This site on N-(5'-phosphoribosyl)anthranilate isomerase from Rhodobacterales poses a mixed chemical problem. Its helices and loops set phenylalanine and methionine beside arginines, a glutamate and several amides, so an antibody must cover greasy surface while compensating the polar groups it takes out of water.

The target sequence: MTQTLKLLPPDLWFNQLFATKSAQRGGVVRRAVRDVERVMGRAQFEAMIKERGFQAIENGEQYIVLCNQRPVRLIR

The starting antibody Fv: VH: EVQLQESGAELVRPGTSVKMSCKAAGYTFTNPRIGWVKQRPGHGLEWIGDIGLTYGFKNYNEKFKGKATLTADTSSSTAYMQLSSLTSEDSALYYCARGKNGSVWVYDYWGQGTLVTVSA VL: DIVMTQSPASLSASVGETVTITCRASENIYKQLTWYQQKQGKSPQLLVYNADKLAEGVPSRFSGSGSGTQFSLKINSLQPEDFGSYYCQHYVGMRVTFGTGTKLEIK

Backbone model:
Amino acid sequence: MTQTLKLLPPDLWFNQLFATKSAQRGGVVRRAVRDVERVMGRAQFEAMIKERGFQAIENGEQYIVLCNQRPVRLIR
Amino acid sequence: EVQLQESGAELVRPGTSVKMSCKAAGYTFTNPRIGWVKQRPGHGLEWIGDIGLTYGFKNYNEKFKGKATLTADTSSSTAYMQLSSLTSEDSALYYCARGKNGSVWVYDYWGQGTLVTVSA
Amino acid sequence: DIVMTQSPASLSASVGETVTITCRASENIYKQLTWYQQKQGKSPQLLVYNADKLAEGVPSRFSGSGSGTQFSLKINSLQPEDFGSYYCQHYVGMRVTFGTGTKLEIK
Repeated sequence: MTQTLKLLPPDLWFNQLFATKSAQRGGVVRRAVRDVERVMGRAQFEAMIKERGFQAIENGEQYIVLCNQRPVRLIR
Repeated sequence: EVQLQESGAELVRPGTSVKMSCKAAGYTFTNPRIGWVKQRPGHGLEWIGDIGLTYGFKNYNEKFKGKATLTADTSSSTAYMQLSSLTSEDSALYYCARGKNGSVWVYDYWGQGTLVTVSA
Repeated sequence: DIVMTQSPASLSASVGETVTITCRASENIYKQLTWYQQKQGKSPQLLVYNADKLAEGVPSRFSGSGSGTQFSLKINSLQPEDFGSYYCQHYVGMRVTFGTGTKLEIK
């Protein structure tokens, strides 16, 4: 209960996910679905991903965000 | 039915600025990006940049950084472009265009164009 | 920067002919290539996206092909309404570049 953490505003939290040089070069970012739900909710996160022009996959308890528009082929 | 309504023609002097608008109308706009394209006679199409209408995410062609400023008003579904420090090279027809759902840099609808004439 | 070069720059053909316009990219753009048609005095219109997918309402006489750096737009059995300019476009790296354009004149 010394854990009165201030959460980052949703837009700042979202933008920080992609601040790395890997993400800026079209790389991959992973985030737990639970963290997305806690900070901003799934609907807003997915809408912002779409507007940014990224692609994302929900796999189990994680979002896998492809910071690009490259073709995706699923191997199963 | 999707429509992009661009603002009217502008006759302006060198060294000034102009701001034009692109209003998106229609029931199928979800997460749109609006691109801006310059066309001069004999010069084809030249991409200026784009902007998301909901969250304002922007991309610019490097050639137009410092020349063009893109903004958006989410409540009115309107994108704006301001061109600064106008010269005769800026005289052109300027289109706005909507990105396709799922392929946001594929432009499936275009405005009618805003004609800008820069005259001394 | 990725340079997009179209050929030919201009082309004359008769109604009923089949024509092919090409677009070359200076780097791999996968299948991230779009074709637009612009009729005289009109705004551009989407024809083909993702290299080979026809846009809604586009006649089947239009077809796109290619991947990587070499792309083609084929128009079978030209119609009078096909007169105008054609532009390819890429969007790799979240940036858009248009090709140099091809003017199609119908005699």

All structures and outcomes here are model predictions, and experiments might show something different. Numbering is sequential along each chain, and residues without a heavy-chain or light-chain label belong to the target. Each candidate is made from the best design so far, the parent.

The first candidate is heavy-chain N31E/W105Y, where the asparagine rests on Ala47 and the tryptophan on Gly53 and Gln69. If these mutations are introduced, predicted binding stays about the same, and the parent is kept. The glutamate extends to Lys50 and Glu51, while the tyrosine exchanges packing for a hydrogen bond to the Arg52 backbone, perhaps an even trade.

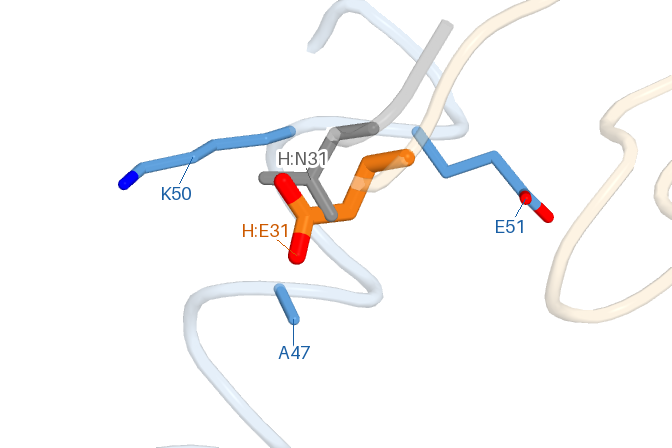
Heavy-chain N31E beside Ala47, Lys50 and Glu51, with the old side chain gray, the new one orange and target residues blue. Throughout, dashed lines are the polar contacts of just the one model drawn; the description keeps to bonds found in a majority of the models.

Heavy-chain R33Y/F57W replaces an arginine bonded to the Glu51 backbone and a phenylalanine lying against Phe14, Met48, Glu51 and Arg52. Relative to the parent, the modelled association weakens. The tyrosine lacks that hydrogen bond, and the tryptophan meets Asn15 and Arg52 in a shifted pose. Other bonds to Glu51 also disappear, which probably contributes.

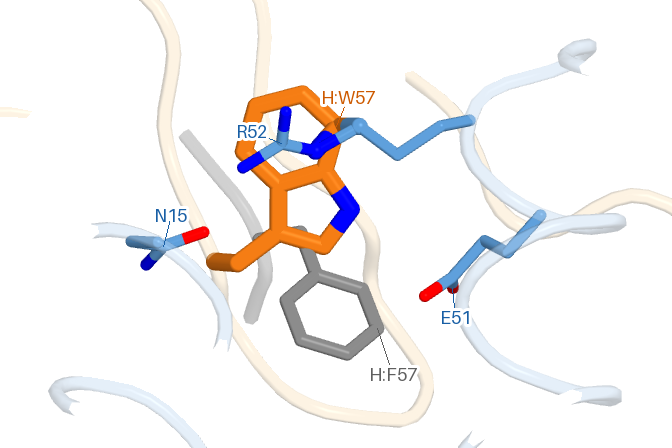
Heavy-chain F57W near Asn15, Glu51 and Arg52, with the old binder laid onto the new pose.

Next, heavy-chain W105R joins light-chain Y30W/Q32E/M94D. The old tryptophan contacts Gly53 and Gln69, the tyrosine Arg70 and the methionine Phe54, while the glutamine grazes Gln69 and Arg70. The takeaway is that predicted binding improves, and this becomes the parent. The pose shifts, with the new arginine bonding to the Arg52 backbone and the new tryptophan lying against Arg70. The glutamate forms a salt bridge with Arg70, the aspartate with Arg52, and heavy-chain Arg33 with Glu51. Charge pairing plausibly helps, though no single mutation can take the credit.

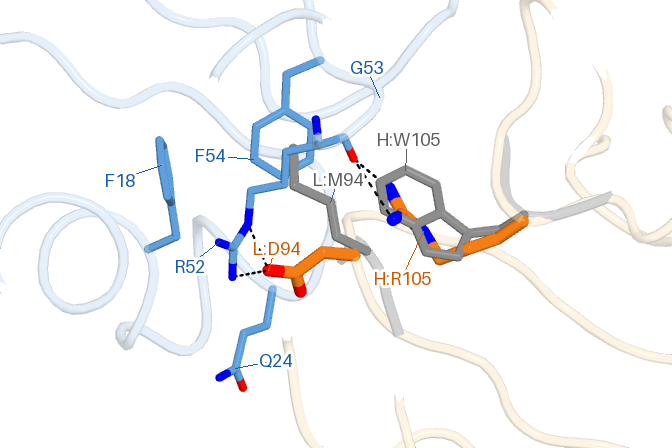
Light-chain M94D and heavy-chain W105R around Arg52, Gly53 and Phe54, with the old binder laid onto the new pose.

Heavy-chain R105S with light-chain R95L removes two arginines, the first bonded to the Arg52 backbone, the second touching Gln24 near the like charge of Arg52. If both go, binding is predicted to weaken. The serine finds no stable contact and the leucine only brushes Gln24, so lost contacts seem to outweigh any relief from repulsion.

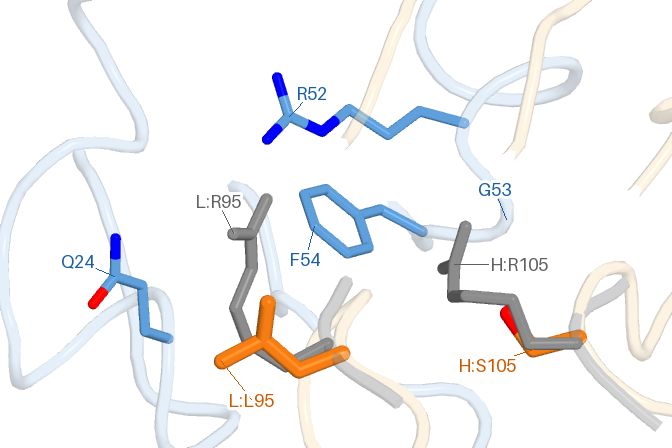
Heavy-chain R105S and light-chain R95L with Gln24, Arg52 and Phe54.

Heavy-chain L53H/Y55W changes a leucine that skims Glu51 and a tyrosine that contacts Ala47 and Glu51, bonding to the latter through its backbone. Compared with the parent, the computed association strengthens, and both mutations are carried forward. The histidine remains peripheral, while the tryptophan settles on Gln44 and Met48, and heavy-chain Phe57 reaches Met40. Better cover of the methionines may explain the gain.

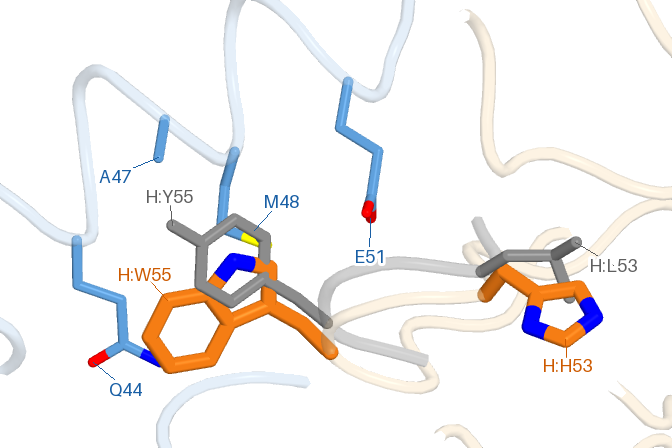
Heavy-chain L53H/Y55W beside Gln44, Ala47, Met48 and Glu51.

Heavy-chain F57H/S103Y comes with light-chain G93N/D94G. The phenylalanine now covers Pro10, Asp11, Phe14, Met40 and Met48, and the aspartate pairs with Arg52; the serine and glycine make little contact. Here predicted binding deteriorates sharply. The antibody cannot be placed reliably, so blaming the lost packing and salt bridge is only an inference.

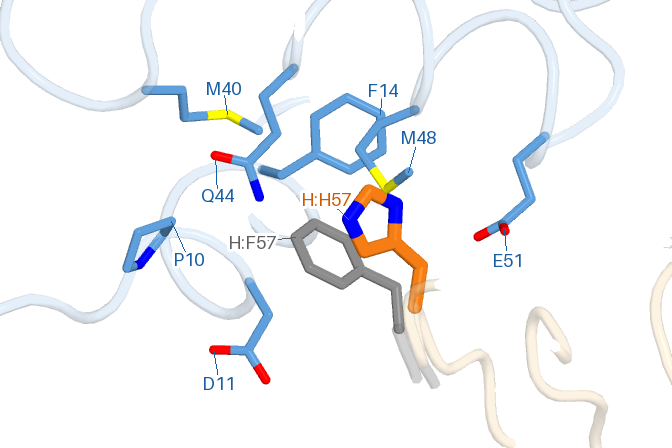
Heavy-chain F57H laid onto the parent's pose, near Phe14, Met40 and Met48.

Heavy-chain F57D/G102Q with light-chain E27Q/R95K alters that same phenylalanine, a glycine grazing Gln69, a glutamate paired with Arg25 and the arginine on Gln24. If these are introduced, binding is expected to be far weaker. Again no trustworthy pose emerges. Giving up both the ring and the Arg25 charge partner may be too costly.

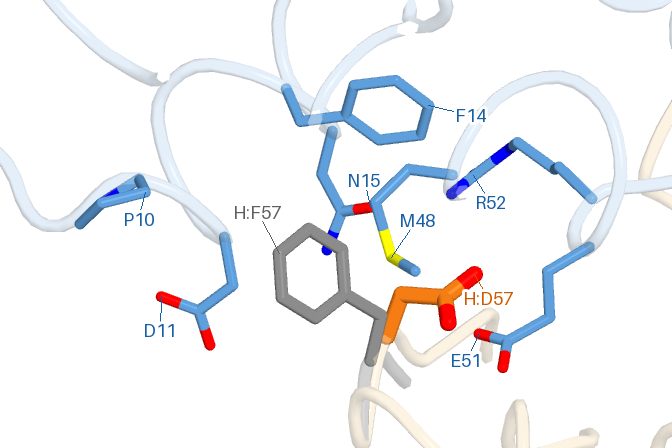
Heavy-chain F57D laid onto the parent's pose, near Asp11, Phe14, Met48 and Arg52.

Heavy-chain P32K/R105F replaces a proline with no lasting contact and the arginine bonded to the Arg52 backbone. Against the parent, the modelled association is much weaker. The lysine finds no partner, and the phenylalanine, whose ring cannot supply that hydrogen bond, hardly reaches Arg52. Losing the proline could also disturb its loop, where heavy-chain Arg33 gives up its salt bridge.

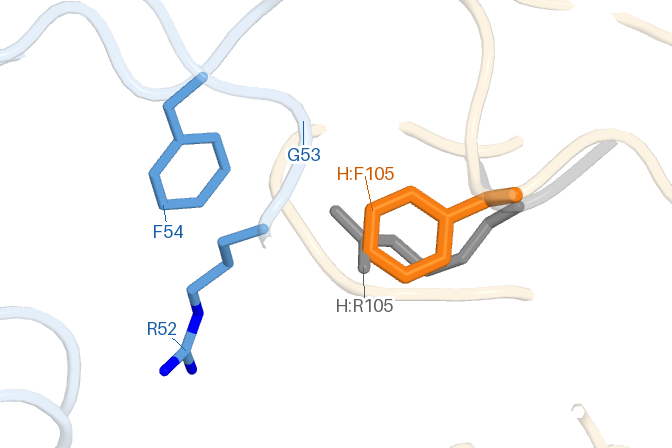
Heavy-chain R105F beside Arg52, Gly53 and Phe54.

Heavy-chain R33Y/W55N with light-chain D94L/R95L changes the charge partners of Glu51 and Arg52, the tryptophan on Gln44 and Met48, and the arginine on Gln24. The upshot is a large fall in predicted binding. The tyrosine bonds to Arg52, the asparagine keeps only Met48, and light-chain Leu94 contacts Phe18, Gln24 and Phe54 while its neighbour makes little contact. These apparently cannot replace the salt bridges and aromatic packing.

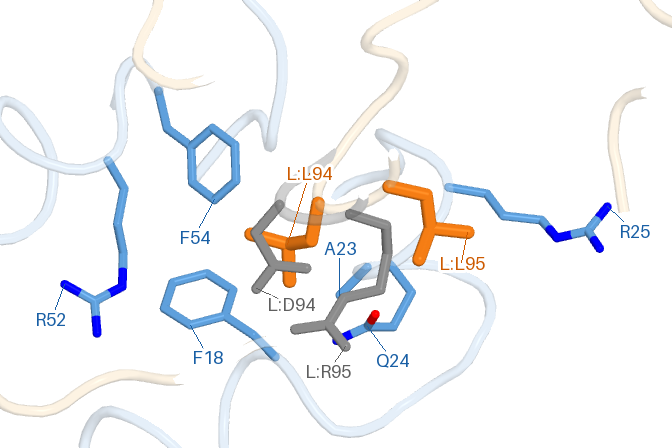
Light-chain D94L/R95L among Phe18, Gln24, Arg25, Arg52 and Phe54.

Heavy-chain R105W with light-chain E32Q restores starting residues where the parent engages the Arg52 backbone and the Arg70 charge. If both revert, computed binding weakens greatly. The tryptophan lies on Gly53 and Phe54 and the glutamine on Arg70, suggesting that packing alone is a poor substitute for the polar interactions.

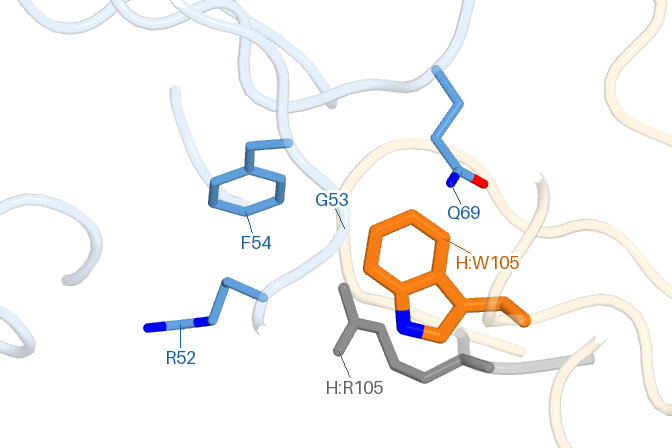
Heavy-chain R105W with Arg52, Gly53, Phe54 and Gln69.

Heavy-chain R33F/F57L exchanges the arginine paired with Glu51 and the ring over Phe14 and the methionines. Relative to the parent, the predicted association is far weaker. There is no dependable structure to inspect, but phenylalanine cannot form a salt bridge and leucine offers less surface, and either could matter.

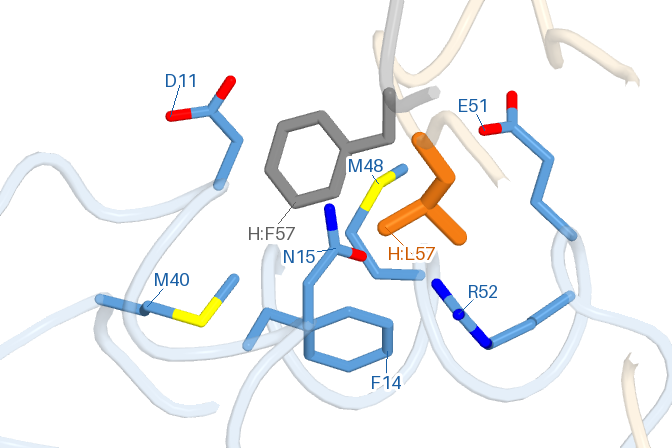
Heavy-chain F57L laid onto the parent's pose, near Phe14, Met40 and Met48.

Light-chain W30R/G93I replaces the tryptophan on Arg70 and a glycine lightly touching Ala23, Gln24, Gly26, Phe54 and Cys67. The result is that modelled binding deteriorates severely. The arginine puts positive charge beside Arg70, and the isoleucine presses on Gln24 and Phe54 as the pose shifts. Repulsion and crowding are both plausible causes.

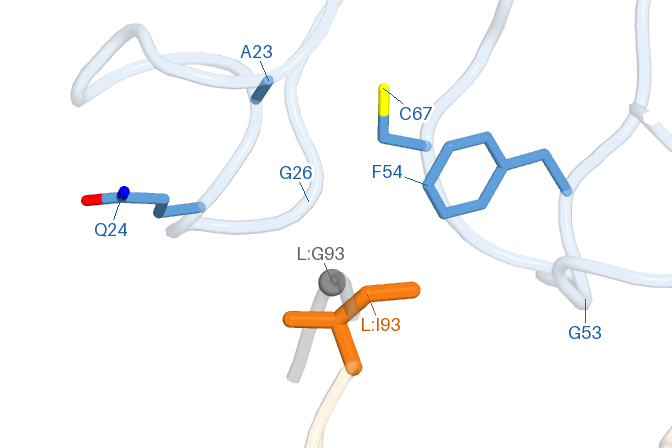
Light-chain G93I among Ala23, Gln24, Gly26, Phe54 and Cys67.

Heavy-chain W55F/S103D alters the tryptophan on Gln44 and Met48 and a serine without a regular partner. If these are introduced, predicted binding holds about steady, and the parent stays. The phenylalanine keeps those contacts and adds Ala47 and Glu51, while the aspartate just reaches Gln69. A smaller ring seems adequate on this helix.

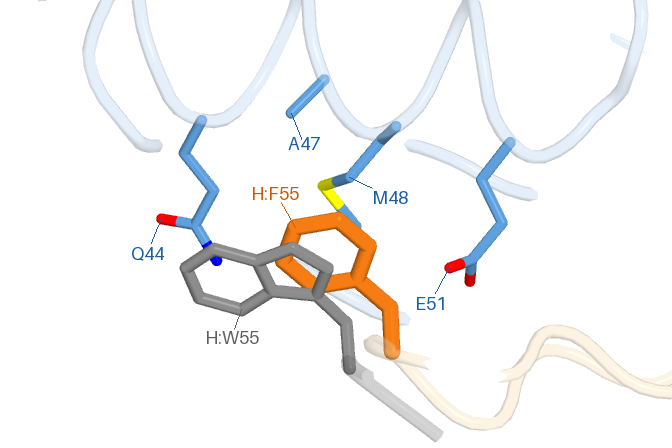
Heavy-chain W55F against Gln44, Ala47, Met48 and Glu51.

Heavy-chain K58D with light-chain E32H changes a lysine whose backbone bonds to Asn15 and the glutamate paired with Arg70. Compared with the parent, the computed association weakens. The backbone bond survives, but the histidine scarcely meets Arg70, making that lost salt bridge a likely contributor.

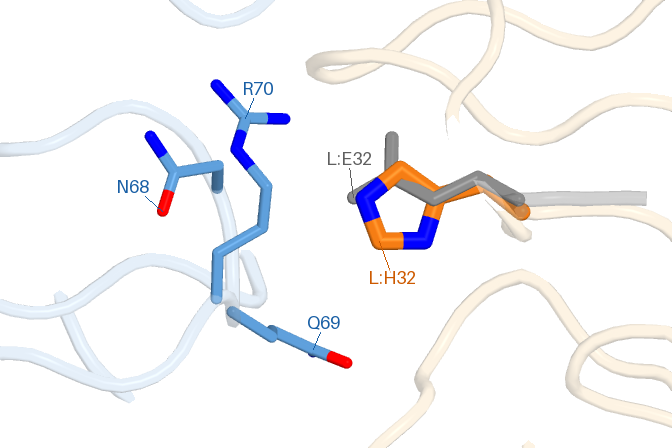
Light-chain E32H beside Asn68, Gln69 and Arg70.

Heavy-chain W55F/F57E replaces the tryptophan on Gln44 and Met48 and the phenylalanine spanning Pro10, Asp11, Phe14, Met40 and Met48. The takeaway is that predicted binding improves, giving a new parent. The new phenylalanine covers Gln44, Ala47 and Met48, and its backbone bonds to Glu51. The glutamate retains Phe14 and Met48 while forming a salt bridge with Arg52, although heavy-chain Arg33 trades its Glu51 bridge for a backbone hydrogen bond. Glutamate may have reach that the earlier aspartate lacks, but neither is tested alone.

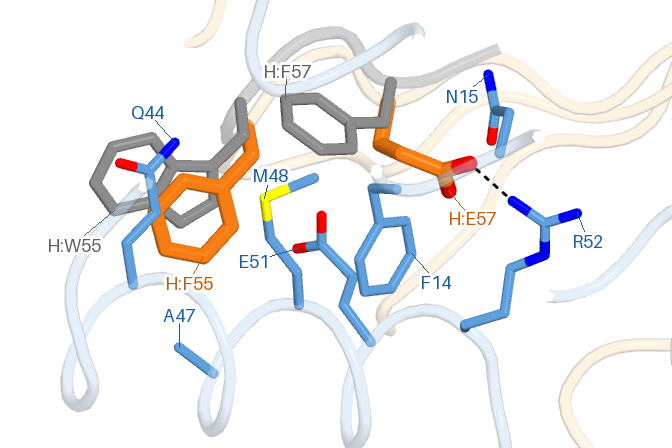
Heavy-chain W55F/F57E with Phe14, Gln44, Met48, Glu51 and Arg52.

Heavy-chain R105H with light-chain R95L revisits the arginines on the Arg52 backbone and Gln24, both now near the charge of Arg52. If they are replaced, binding is predicted to weaken greatly. The leucine still contacts Gln24, but the histidine only grazes Arg52, which also loses a hydrogen bond from heavy-chain Asn59. Those bonds may be worth more than the repulsion costs.

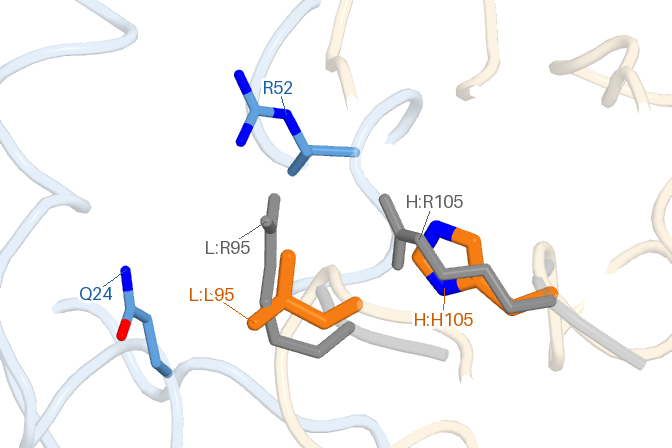
Heavy-chain R105H and light-chain R95L near Gln24 and Arg52.

Heavy-chain F55Y/E57Y changes the ring on Gln44, Ala47 and Met48 and the glutamate paired with Arg52. Relative to the parent, the modelled association weakens. Heavy-chain Tyr55 preserves the old contacts, whereas heavy-chain Tyr57 rests on Asp11 and Met48 with no salt bridge, the likelier source of the loss.

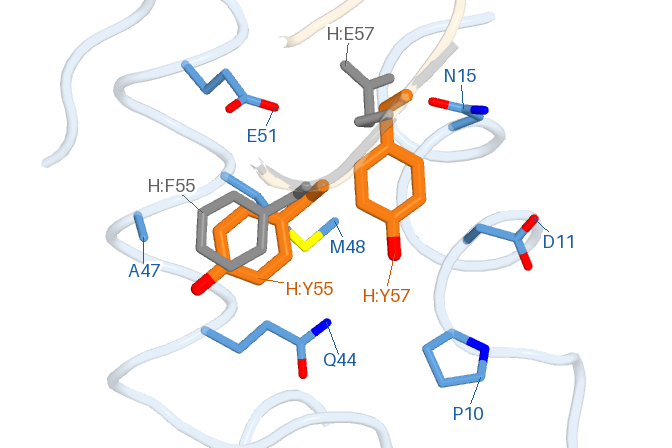
Heavy-chain F55Y/E57Y near Asp11, Gln44, Ala47 and Met48.

The best design carries heavy-chain L53H/Y55F/F57E/W105R and light-chain Y30W/Q32E/M94D. It is predicted to bind far better than the start, with a confidently modelled interface.

Its sequence: VH: EVQLQESGAELVRPGTSVKMSCKAAGYTFTNPRIGWVKQRPGHGLEWIGDIGHTFGEKNYNEKFKGKATLTADTSSSTAYMQLSSLTSEDSALYYCARGKNGSVRVYDYWGQGTLVTVSA VL: DIVMTQSPASLSASVGETVTITCRASENIWKELTWYQQKQGKSPQLLVYNADKLAEGVPSRFSGSGSGTQFSLKINSLQPEDFGSYYCQHYVGDRVTFGTGTKLEIK

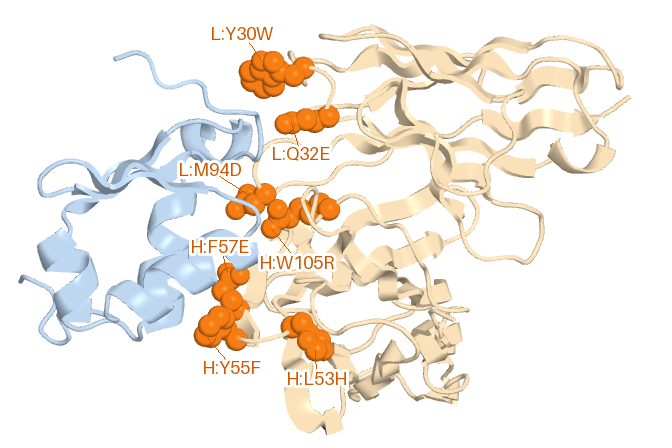
The final complex, with the target pale blue, the binder pale orange and side chains that differ from the start as orange spheres.

The predictions favor acids facing the target's arginines: heavy-chain Glu57 and light-chain Asp94 at Arg52, light-chain Glu32 at Arg70 with light-chain Trp30 packed alongside, and light-chain Glu27 at Arg25. They also favor an aromatic ring at heavy-chain position 55 over Met48, and heavy-chain Arg33 and Arg105 as long hydrogen-bond donors to the backbone of Glu51 and Arg52.

Since the mutations come in groups, each preference is an inference. With that caution, the predictions argue against trading these polar contacts for hydrophobic bulk, removing heavy-chain Arg105 and light-chain Arg95 merely because they sit near a like charge, or combining positive charge beside Arg70 with a bulky replacement for light-chain Gly93.